# Side-chain replacements in a nanobody against a plasmid stabilization protein

The site on this Bacteroidaceae plasmid stabilization system protein posed a problem of mixed chemistry. Its helices and adjoining strand placed hydrophobic side chains beside charged ones, so a binder had to cover the former without leaving the latter short of water or polar partners.

Target sequence: MGTLNIVVRKRALSTIQKVAEWYMCEVNNTAAQHFVDDVYNVISTLSHSPFIGLLDEQYSTSKNKYYSFLLHPKYRIVYRFTKSTLYIVAIRATMMKQH

Starting nanobody (VHH) sequence: QVQLQESGGGLVQPGGSLRLSCAASGFTIDTFSMSWVRQAPGEGREWVSSIFPLLGKTYYDDSVKGRFTIARDNVKNTLYLLMDSLKSDDTAVYYCTTRLISGSGPLFKKVWGQGTQVTVSS

The two are predicted to dock like this:
Amino acid sequence: MGTLNIVVRKRALSTIQKVAEWYMCEVNNTAAQHFVDDVYNVISTLSHSPFIGLLDEQYSTSKNKYYSFLLHPKYRIVYRFTKSTLYIVAIRATMMKQH
Amino acid sequence: QVQLQESGGGLVQPGGSLRLSCAASGFTIDTFSMSWVRQAPGEGREWVSSIFPLLGKTYYDDSVKGRFTIARDNVKNTLYLLMDSLKSDDTAVYYCTTRLISGSGPLFKKVWGQGTQVTVSS
């Protein structure tokens, strides 16, 4: 099985950038870079093995099944995939109530 | 396909100014944060400045605050570093860099230019 094509939705990209900027502002450049590296590594892993995530019932609907995988201690990646494509749809905090 | 190319370095006297450019190809520079990093002879790489895409907020290492300005031109797809009040301690090879997570296509972890030399000496 080859590597899936990757599509990162604008909402997910925006969240990645906001969290990285939060680390830059509140901690330092090193912390911001570590967060971005973790995102990069997780998405790369999921592009090879998308089935390792758990069904995300908070994000899923009757028509659309979404999965989540732990990203950095305080976040998770919400994604779905097809035979050929991995879609990164959101980054959500692990300790926040869902909306 | 994805490339960064720095230019605009040179020899300058203390107190002088330079503008560095970083032309990007294969991606749009407003996608992720863009950074300048420098490396003096015999030293490790030192982060200088970053610009973030959404609000265009800029961040600087304390050693360059008030003297350097990072900017981008999304039409020319080019990143700039405006360096004023240069000191001998600013002598280094300057690199532009980014980490790409593309909306489509190949996922890149880190992209670096080849660097441009800035030399500040009397």

All structures and outcomes were computed, and none was tested by experiment. Numbering runs sequentially along each chain and follows no antibody scheme. Each trial replaced nanobody residues, in the framework or the binding loops (CDRs), of the best design so far, called the parent.

## Trial 1: Leu54→Ile

Leu54 in CDR2 rested against the target's Ser14 and Lys18. With isoleucine, predicted affinity decreased sharply. The variant could not be placed reliably, but branching nearer the backbone may have spoiled the fit against the helix.

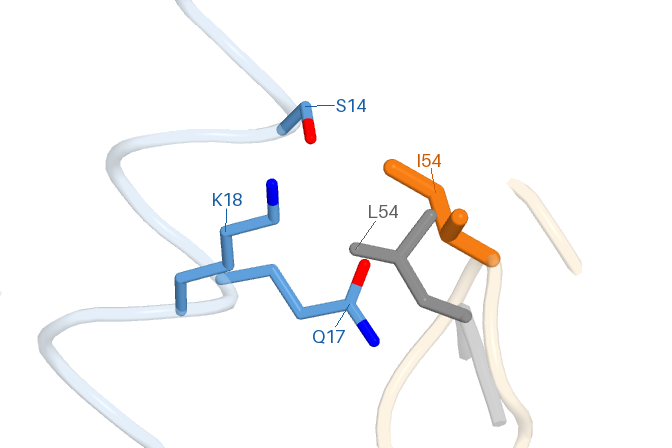
Leu54→Ile, with the old side chain in gray, the new one in orange and target Ser14, Gln17 and Lys18 in blue. Only one of the repeated predictions is pictured each time, with dashes for its possible hydrogen bonds; the description keeps to bonds found in a majority of the models.

## Trial 2: Ser50→His

Framework residue Ser50 grazed the target's Met24 and Asn29. Histidine was predicted to be harmful. No dependable binding geometry emerged, perhaps because the ring needed more room than serine had occupied.

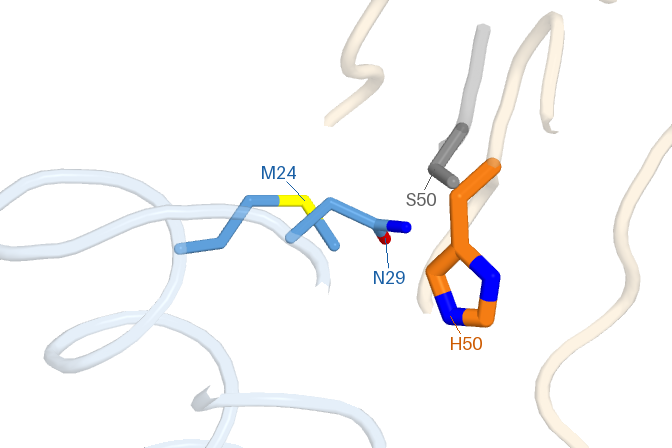
Ser50→His beside target Met24 and Asn29.

## Trial 3: Phe52→Leu

Phe52 in CDR2 covered the target's Ala20, Glu21 and Met24. Predicted binding was much weaker with leucine. The new contacts were uncertain, although a smaller aliphatic group probably could not cover this helical surface as the flat ring had.

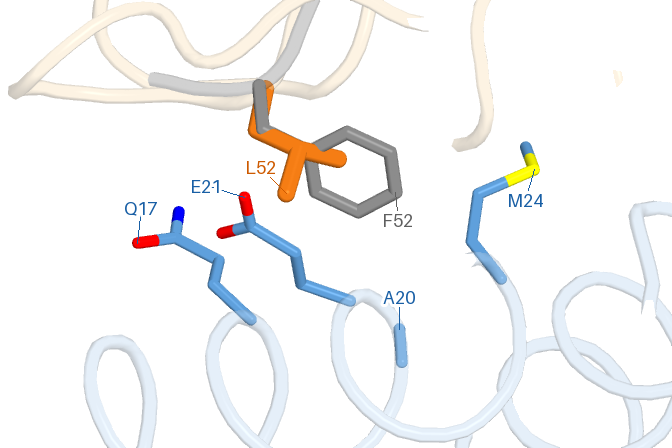
Phe52→Leu overlaid on the parent's pose, with target Gln17, Ala20, Glu21 and Met24.

## Trial 4: Pro53→Gly, Arg99→Lys and Gly103→Leu

Pro53 in CDR2 lay against target Gln17. In CDR3, Arg99 contacted target Gln33 and Val36 and formed a salt bridge with Asp37, while Gly103 skimmed the target strand from Ile6 to Val8. Together, the replacements greatly decreased predicted affinity. No reliable complex resulted; glycine may have loosened CDR2, but the individual effects were inseparable.

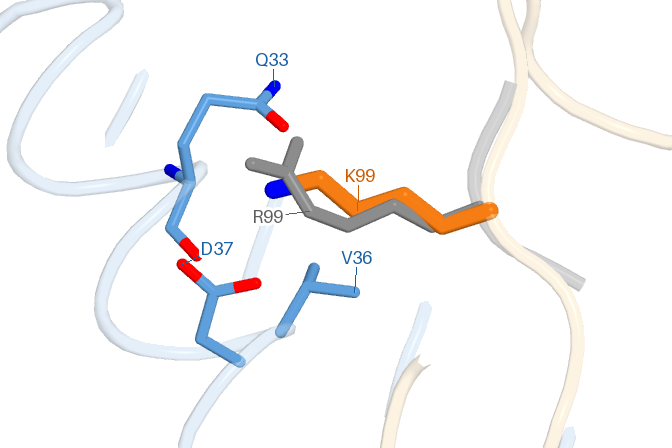
Arg99→Lys overlaid on the parent's pose, with target Gln33, Val36 and Asp37.

## Trial 5: Leu100→Met

Leu100 in CDR3 had no consistent contact with the target. Predicted affinity was far lower with methionine, and the binding geometry became uncertain. The contacts did not explain this, though leucine may have supported the loop's shape.

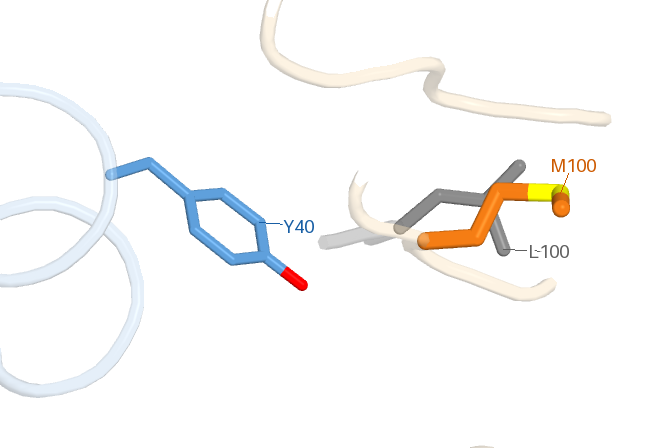
Leu100→Met with target Tyr40.

## Trial 6: Phe108→Gly

Phe108 in CDR3 leaned on the target's Tyr40. Glycine was predicted to be very harmful. The variant had no well-defined placement, and removing the side chain plausibly both cost packing and made the loop too flexible.

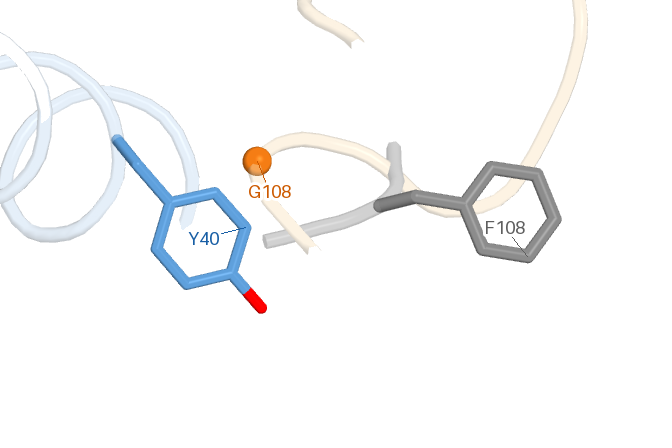
Phe108→Gly beside target Tyr40.

## Trial 7: Lys57→Arg

Lys57 in CDR2 lay against the target's Glu21. Predicted affinity increased with arginine, and this variant replaced the starting design as the parent. Arg57 kept a positive charge near that glutamate but made only marginal contact, leaving the gain unexplained.

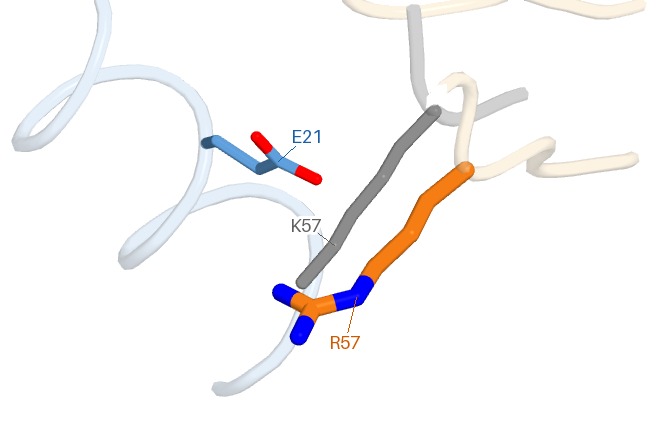
Lys57→Arg beside target Glu21.

## Trial 8: Tyr59→Ile, Gly103→Pro and Lys109→Asn

Tyr59 in CDR2 hydrogen-bonded to target Glu21 and packed against it, Met24 and Cys25. In CDR3, Gly103 brushed target Val7 and Val8, and Lys109 had no lasting contact. Predicted binding was far weaker for the combination, which yielded no trustworthy pose. Losing tyrosine's ring and hydroxyl was one plausible cause, and proline's constraint on the backbone was another.

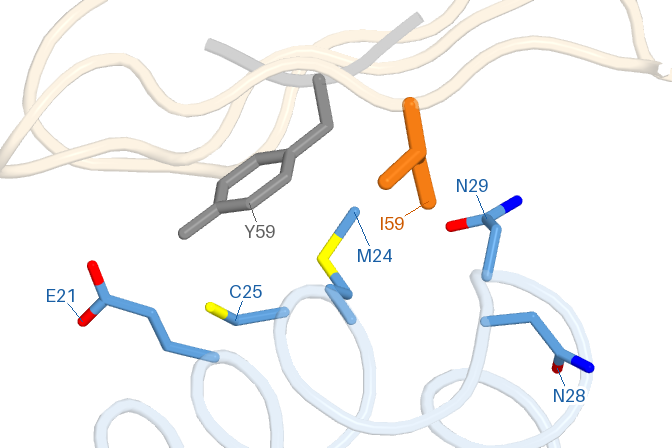
Tyr59→Ile with target Glu21, Met24 and Cys25.

## Trial 9: Leu55→Ser

Leu55 in CDR2 lacked a regular partner on the target. Serine gave higher predicted affinity and was carried forward. Ser55 hydrogen-bonded to target Glu21, and neighboring Leu54 picked up packing against target Ser14. A small hydroxyl group probably suited the carboxylate better than a hydrocarbon did.

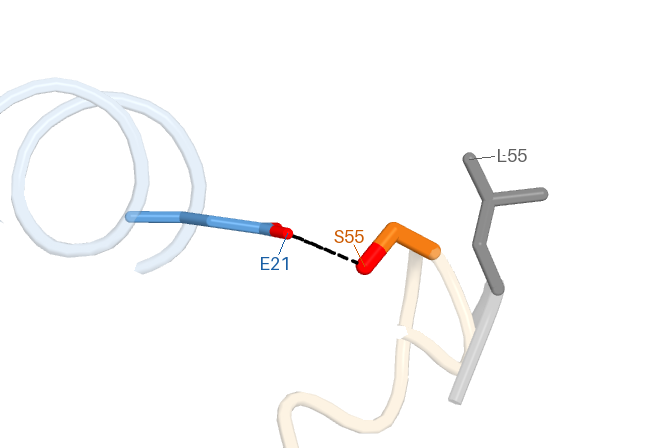
Leu55→Ser beside target Glu21.

## Trial 10: Gly105→Asn

Gly105 in CDR3 lightly touched the target's Ile6. Predicted affinity was essentially unchanged, so the parent was kept. Asn105 formed hydrogen bonds to the backbone of target Ile6, and the nanobody's Pro53 and Pro106 gained packing. Its Phe32, Ile101 and Leu107 lost hydrophobic contacts, however, which may have cancelled the benefit.

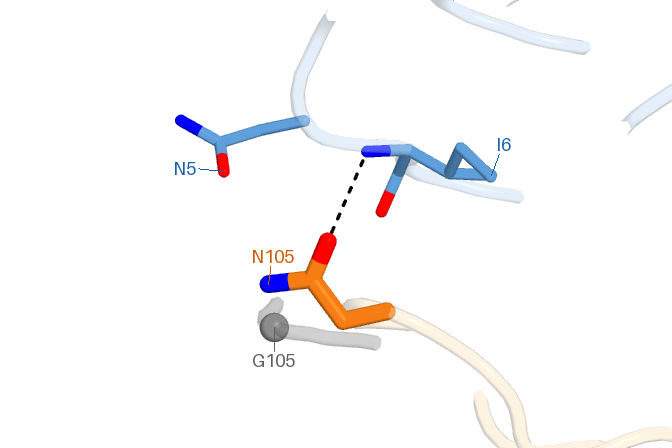
Gly105→Asn with target Asn5 and Ile6.

## Trial 11: Pro53→Leu

In this parent, Pro53 only grazed the target's Gln17. Leucine lowered predicted affinity. It made no better contact there, and adjacent Leu54 lost its packing against target Lys18, suggesting that the larger side chain disturbed CDR2.

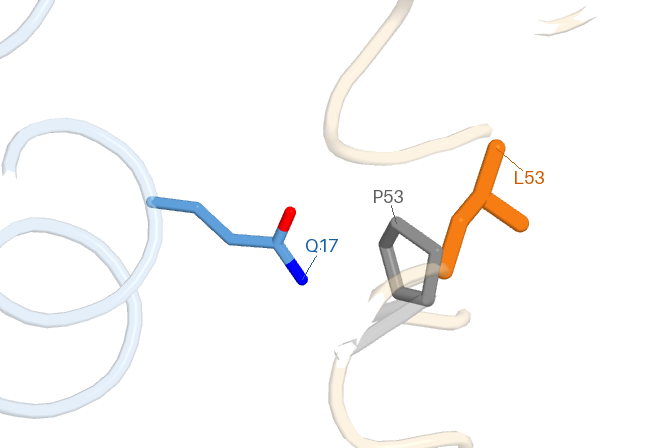
Pro53→Leu beside target Gln17.

## Trial 12: Phe108→Arg

Phe108 still rested on the target's Tyr40. Arginine was predicted to be harmless, though it offered no gain and was not retained. It made only slight contact with the tyrosine. Set beside the glycine result, this suggested that the position needed a substantial side chain, but not necessarily a ring.

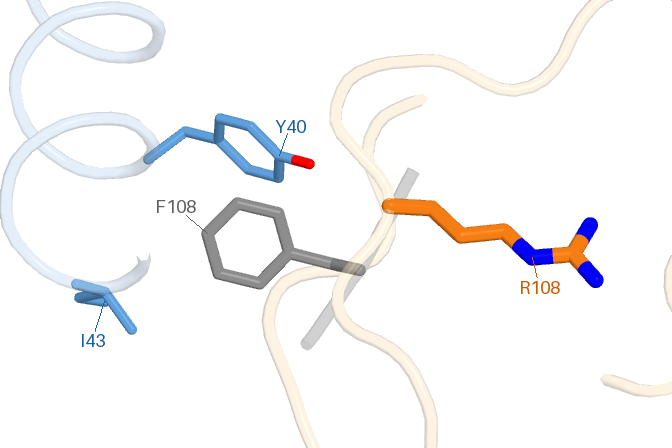
Phe108→Arg with target Tyr40 and Ile43.

## Trial 13: Ser55→Asn

Ser55 donated a hydrogen bond to the target's Glu21. Predicted affinity decreased steeply with asparagine, and no credible binding geometry remained. Since serine had also outranked leucine, small size probably mattered here alongside polarity.

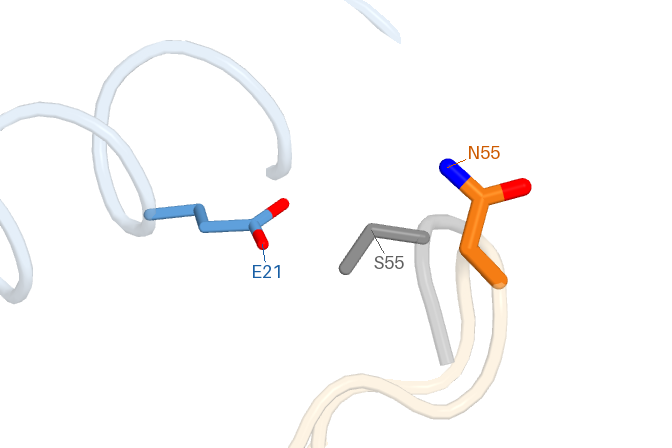
Ser55→Asn beside target Glu21.

## Trial 14: Ser33→Ile, Pro53→Ala and Arg99→Lys

Ser33 in CDR1 made a backbone hydrogen bond to target Gln17, which Pro53 brushed. Arg99 contacted target Val36 and paired with Asp37. Predicted binding was stronger, and all three replacements entered the parent.

Lys99 kept the salt bridge and packed along target Gln33, Val36 and Asp37. Ile33 lightly touched target Ala20 and Val36, while Ala53 stayed marginal. The nanobody's Leu54 gained a backbone hydrogen bond to target Gln17 as its Thr31 lost one, and its Ile101 shifted from target Val8 to Val39. The loops may have settled better as a group, but no single replacement could be credited.

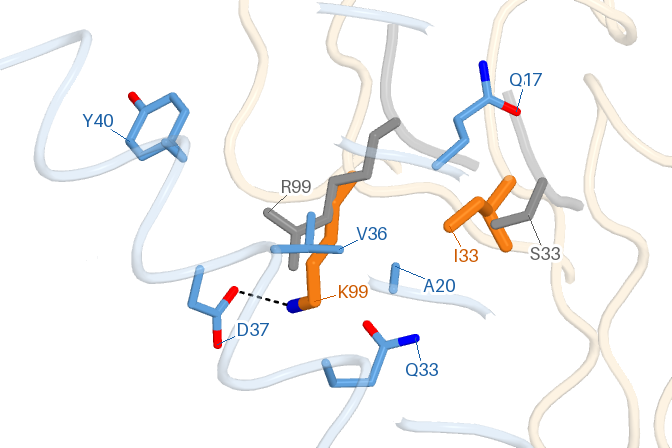
Arg99→Lys and Ser33→Ile with target Gln17, Ala20, Gln33, Val36 and Asp37.

## Trial 15: Phe52→Leu

In the new parent, Phe52 again spanned the target's Ala20, Glu21 and Met24. Predicted affinity was much lower with leucine, which no longer reached Ala20. The nanobody's Trp47 lost contact with target Met24, and its Leu54 lost interactions with target Ser14 and Gln17. Gains in CDR1 did not compensate, suggesting that the ring also helped seat its neighbors.

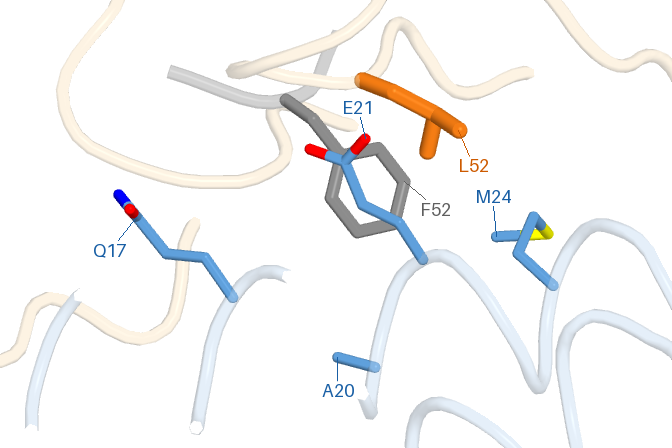
Phe52→Leu with target Gln17, Ala20, Glu21 and Met24.

## Trial 16: Arg57→Asn

Arg57 now formed a salt bridge with the target's Glu21. Asparagine left predicted binding about the same, and arginine stayed. Asn57 hydrogen-bonded to the same glutamate, so a neutral donor apparently sufficed.

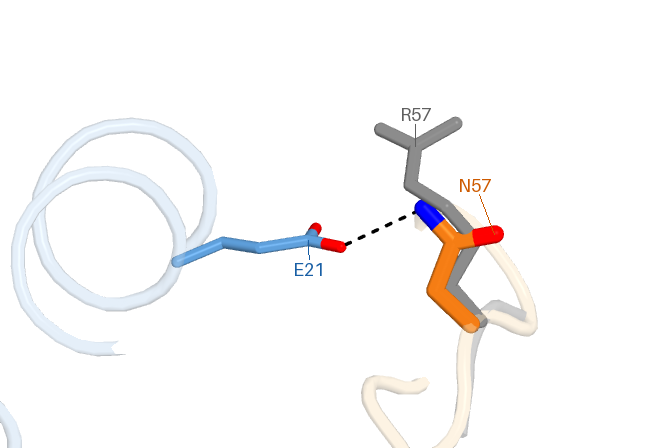
Arg57→Asn beside target Glu21.

## Trial 17: Phe52→Leu, Gly103→Leu and Phe108→Glu

Phe52 covered target Ala20, Glu21 and Met24, Gly103 shared a backbone hydrogen bond with target Val8, and Phe108 skimmed target Tyr40. The set was predicted to be strongly harmful. Leu103 kept the backbone bond and reached target Leu13, while Glu108 remained peripheral. Leu52 again missed target Ala20, and the nanobody's Phe32, Trp47 and Leu54 lost packing. Given its effect alone, Phe52→Leu could have accounted for the decline.

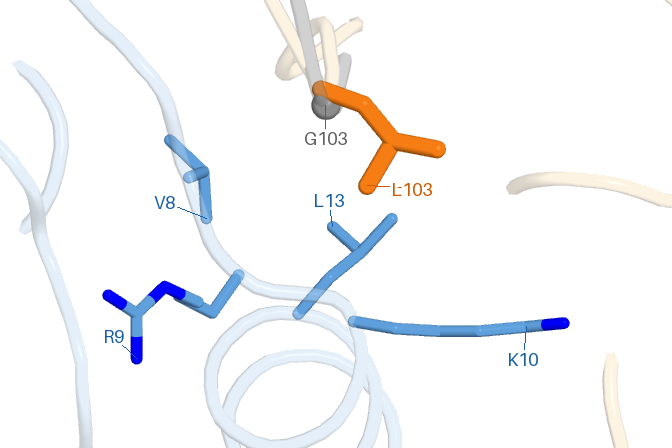
Gly103→Leu with target Val8, Arg9, Lys10 and Leu13.

## Trial 18: Arg57→Lys

The parent's Arg57 was paired with the target's Glu21. Predicted affinity hardly moved with lysine, and the parent stood. Lys57 made only glancing contact, so the salt bridge seemed dispensable, and arginine's earlier advantage may have depended on the surrounding sequence.

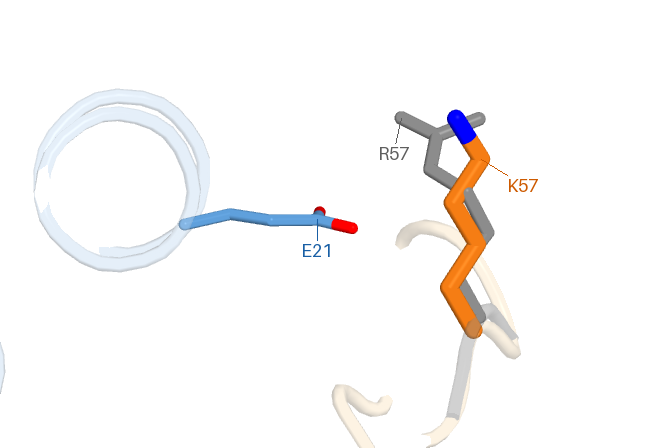
Arg57→Lys beside target Glu21.

## Trial 19: Phe52→Met, Lys99→Tyr and Gly103→Trp

Phe52 lay across target Ala20, Glu21 and Met24, Lys99 paired with target Asp37, and Gly103 bonded to the backbone of target Val8. Predicted binding became far weaker. Met52 packed only against target Glu21, Tyr99 exchanged the salt bridge for a hydrogen bond, and Trp103 lay along target Val8, Arg9 and Lys10 without the backbone bond. Any of these losses could have contributed.

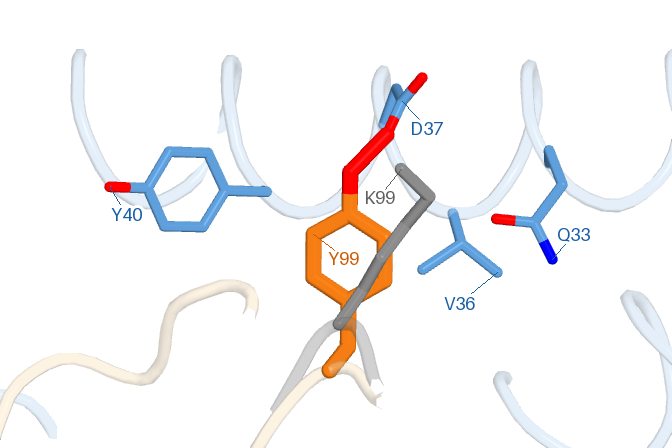
Lys99→Tyr with target Gln33, Val36, Asp37 and Tyr40.

## The design with Ser33→Ile, Pro53→Ala, Leu55→Ser, Lys57→Arg and Arg99→Lys

The variant from trial 14 was the best overall, with far higher predicted affinity than the starting nanobody.

Final sequence: QVQLQESGGGLVQPGGSLRLSCAASGFTIDTFIMSWVRQAPGEGREWVSSIFALSGRTYYDDSVKGRFTIARDNVKNTLYLLMDSLKSDDTAVYYCTTKLISGSGPLFKKVWGQGTQVTVSS

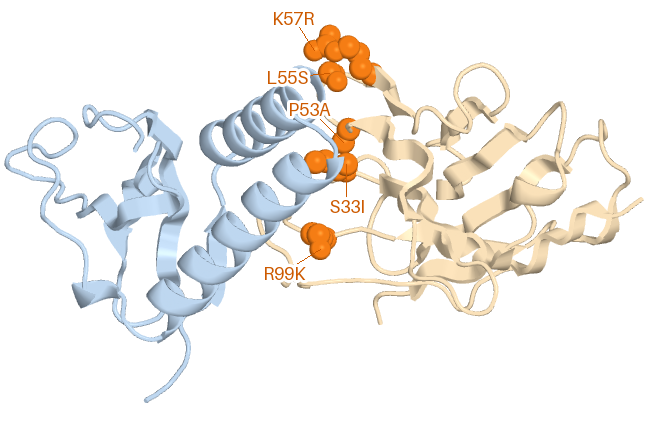
The whole final complex, with the target in pale blue, the nanobody in pale orange and side chains differing from the start as orange spheres.

## What this target wants from a binder

The predictions favored aromatic cover over the target's Ala20, Glu21 and Met24, most clearly from the nanobody's Phe52. Its Trp47 and Tyr59 shared that region, though neither was tested alone. Nearby in CDR2, leucine was preferred at 54, a compact alanine or proline at 53, and serine at 55 to hydrogen-bond with target Glu21. With that serine present, position 57 accepted arginine, lysine or asparagine.

In CDR3, the favored design placed a positive charge at 99 against target Asp37, and the Gly103 backbone against target Val8. Hydrophobic Ile101 and Leu107 covered the target's Val39, Ile6, Tyr40 and Ile43, and Phe32 in CDR1 covered target Leu13 and Ile16, although these three nanobody positions were never varied.

The predictions argued against losing the ring at 52, adding bulk at 50, 53 or 55, and removing the side chain at 108. They also favored caution with conservative replacements, since Leu54→Ile and Leu100→Met both kept hydrophobic character yet were predicted to be very harmful.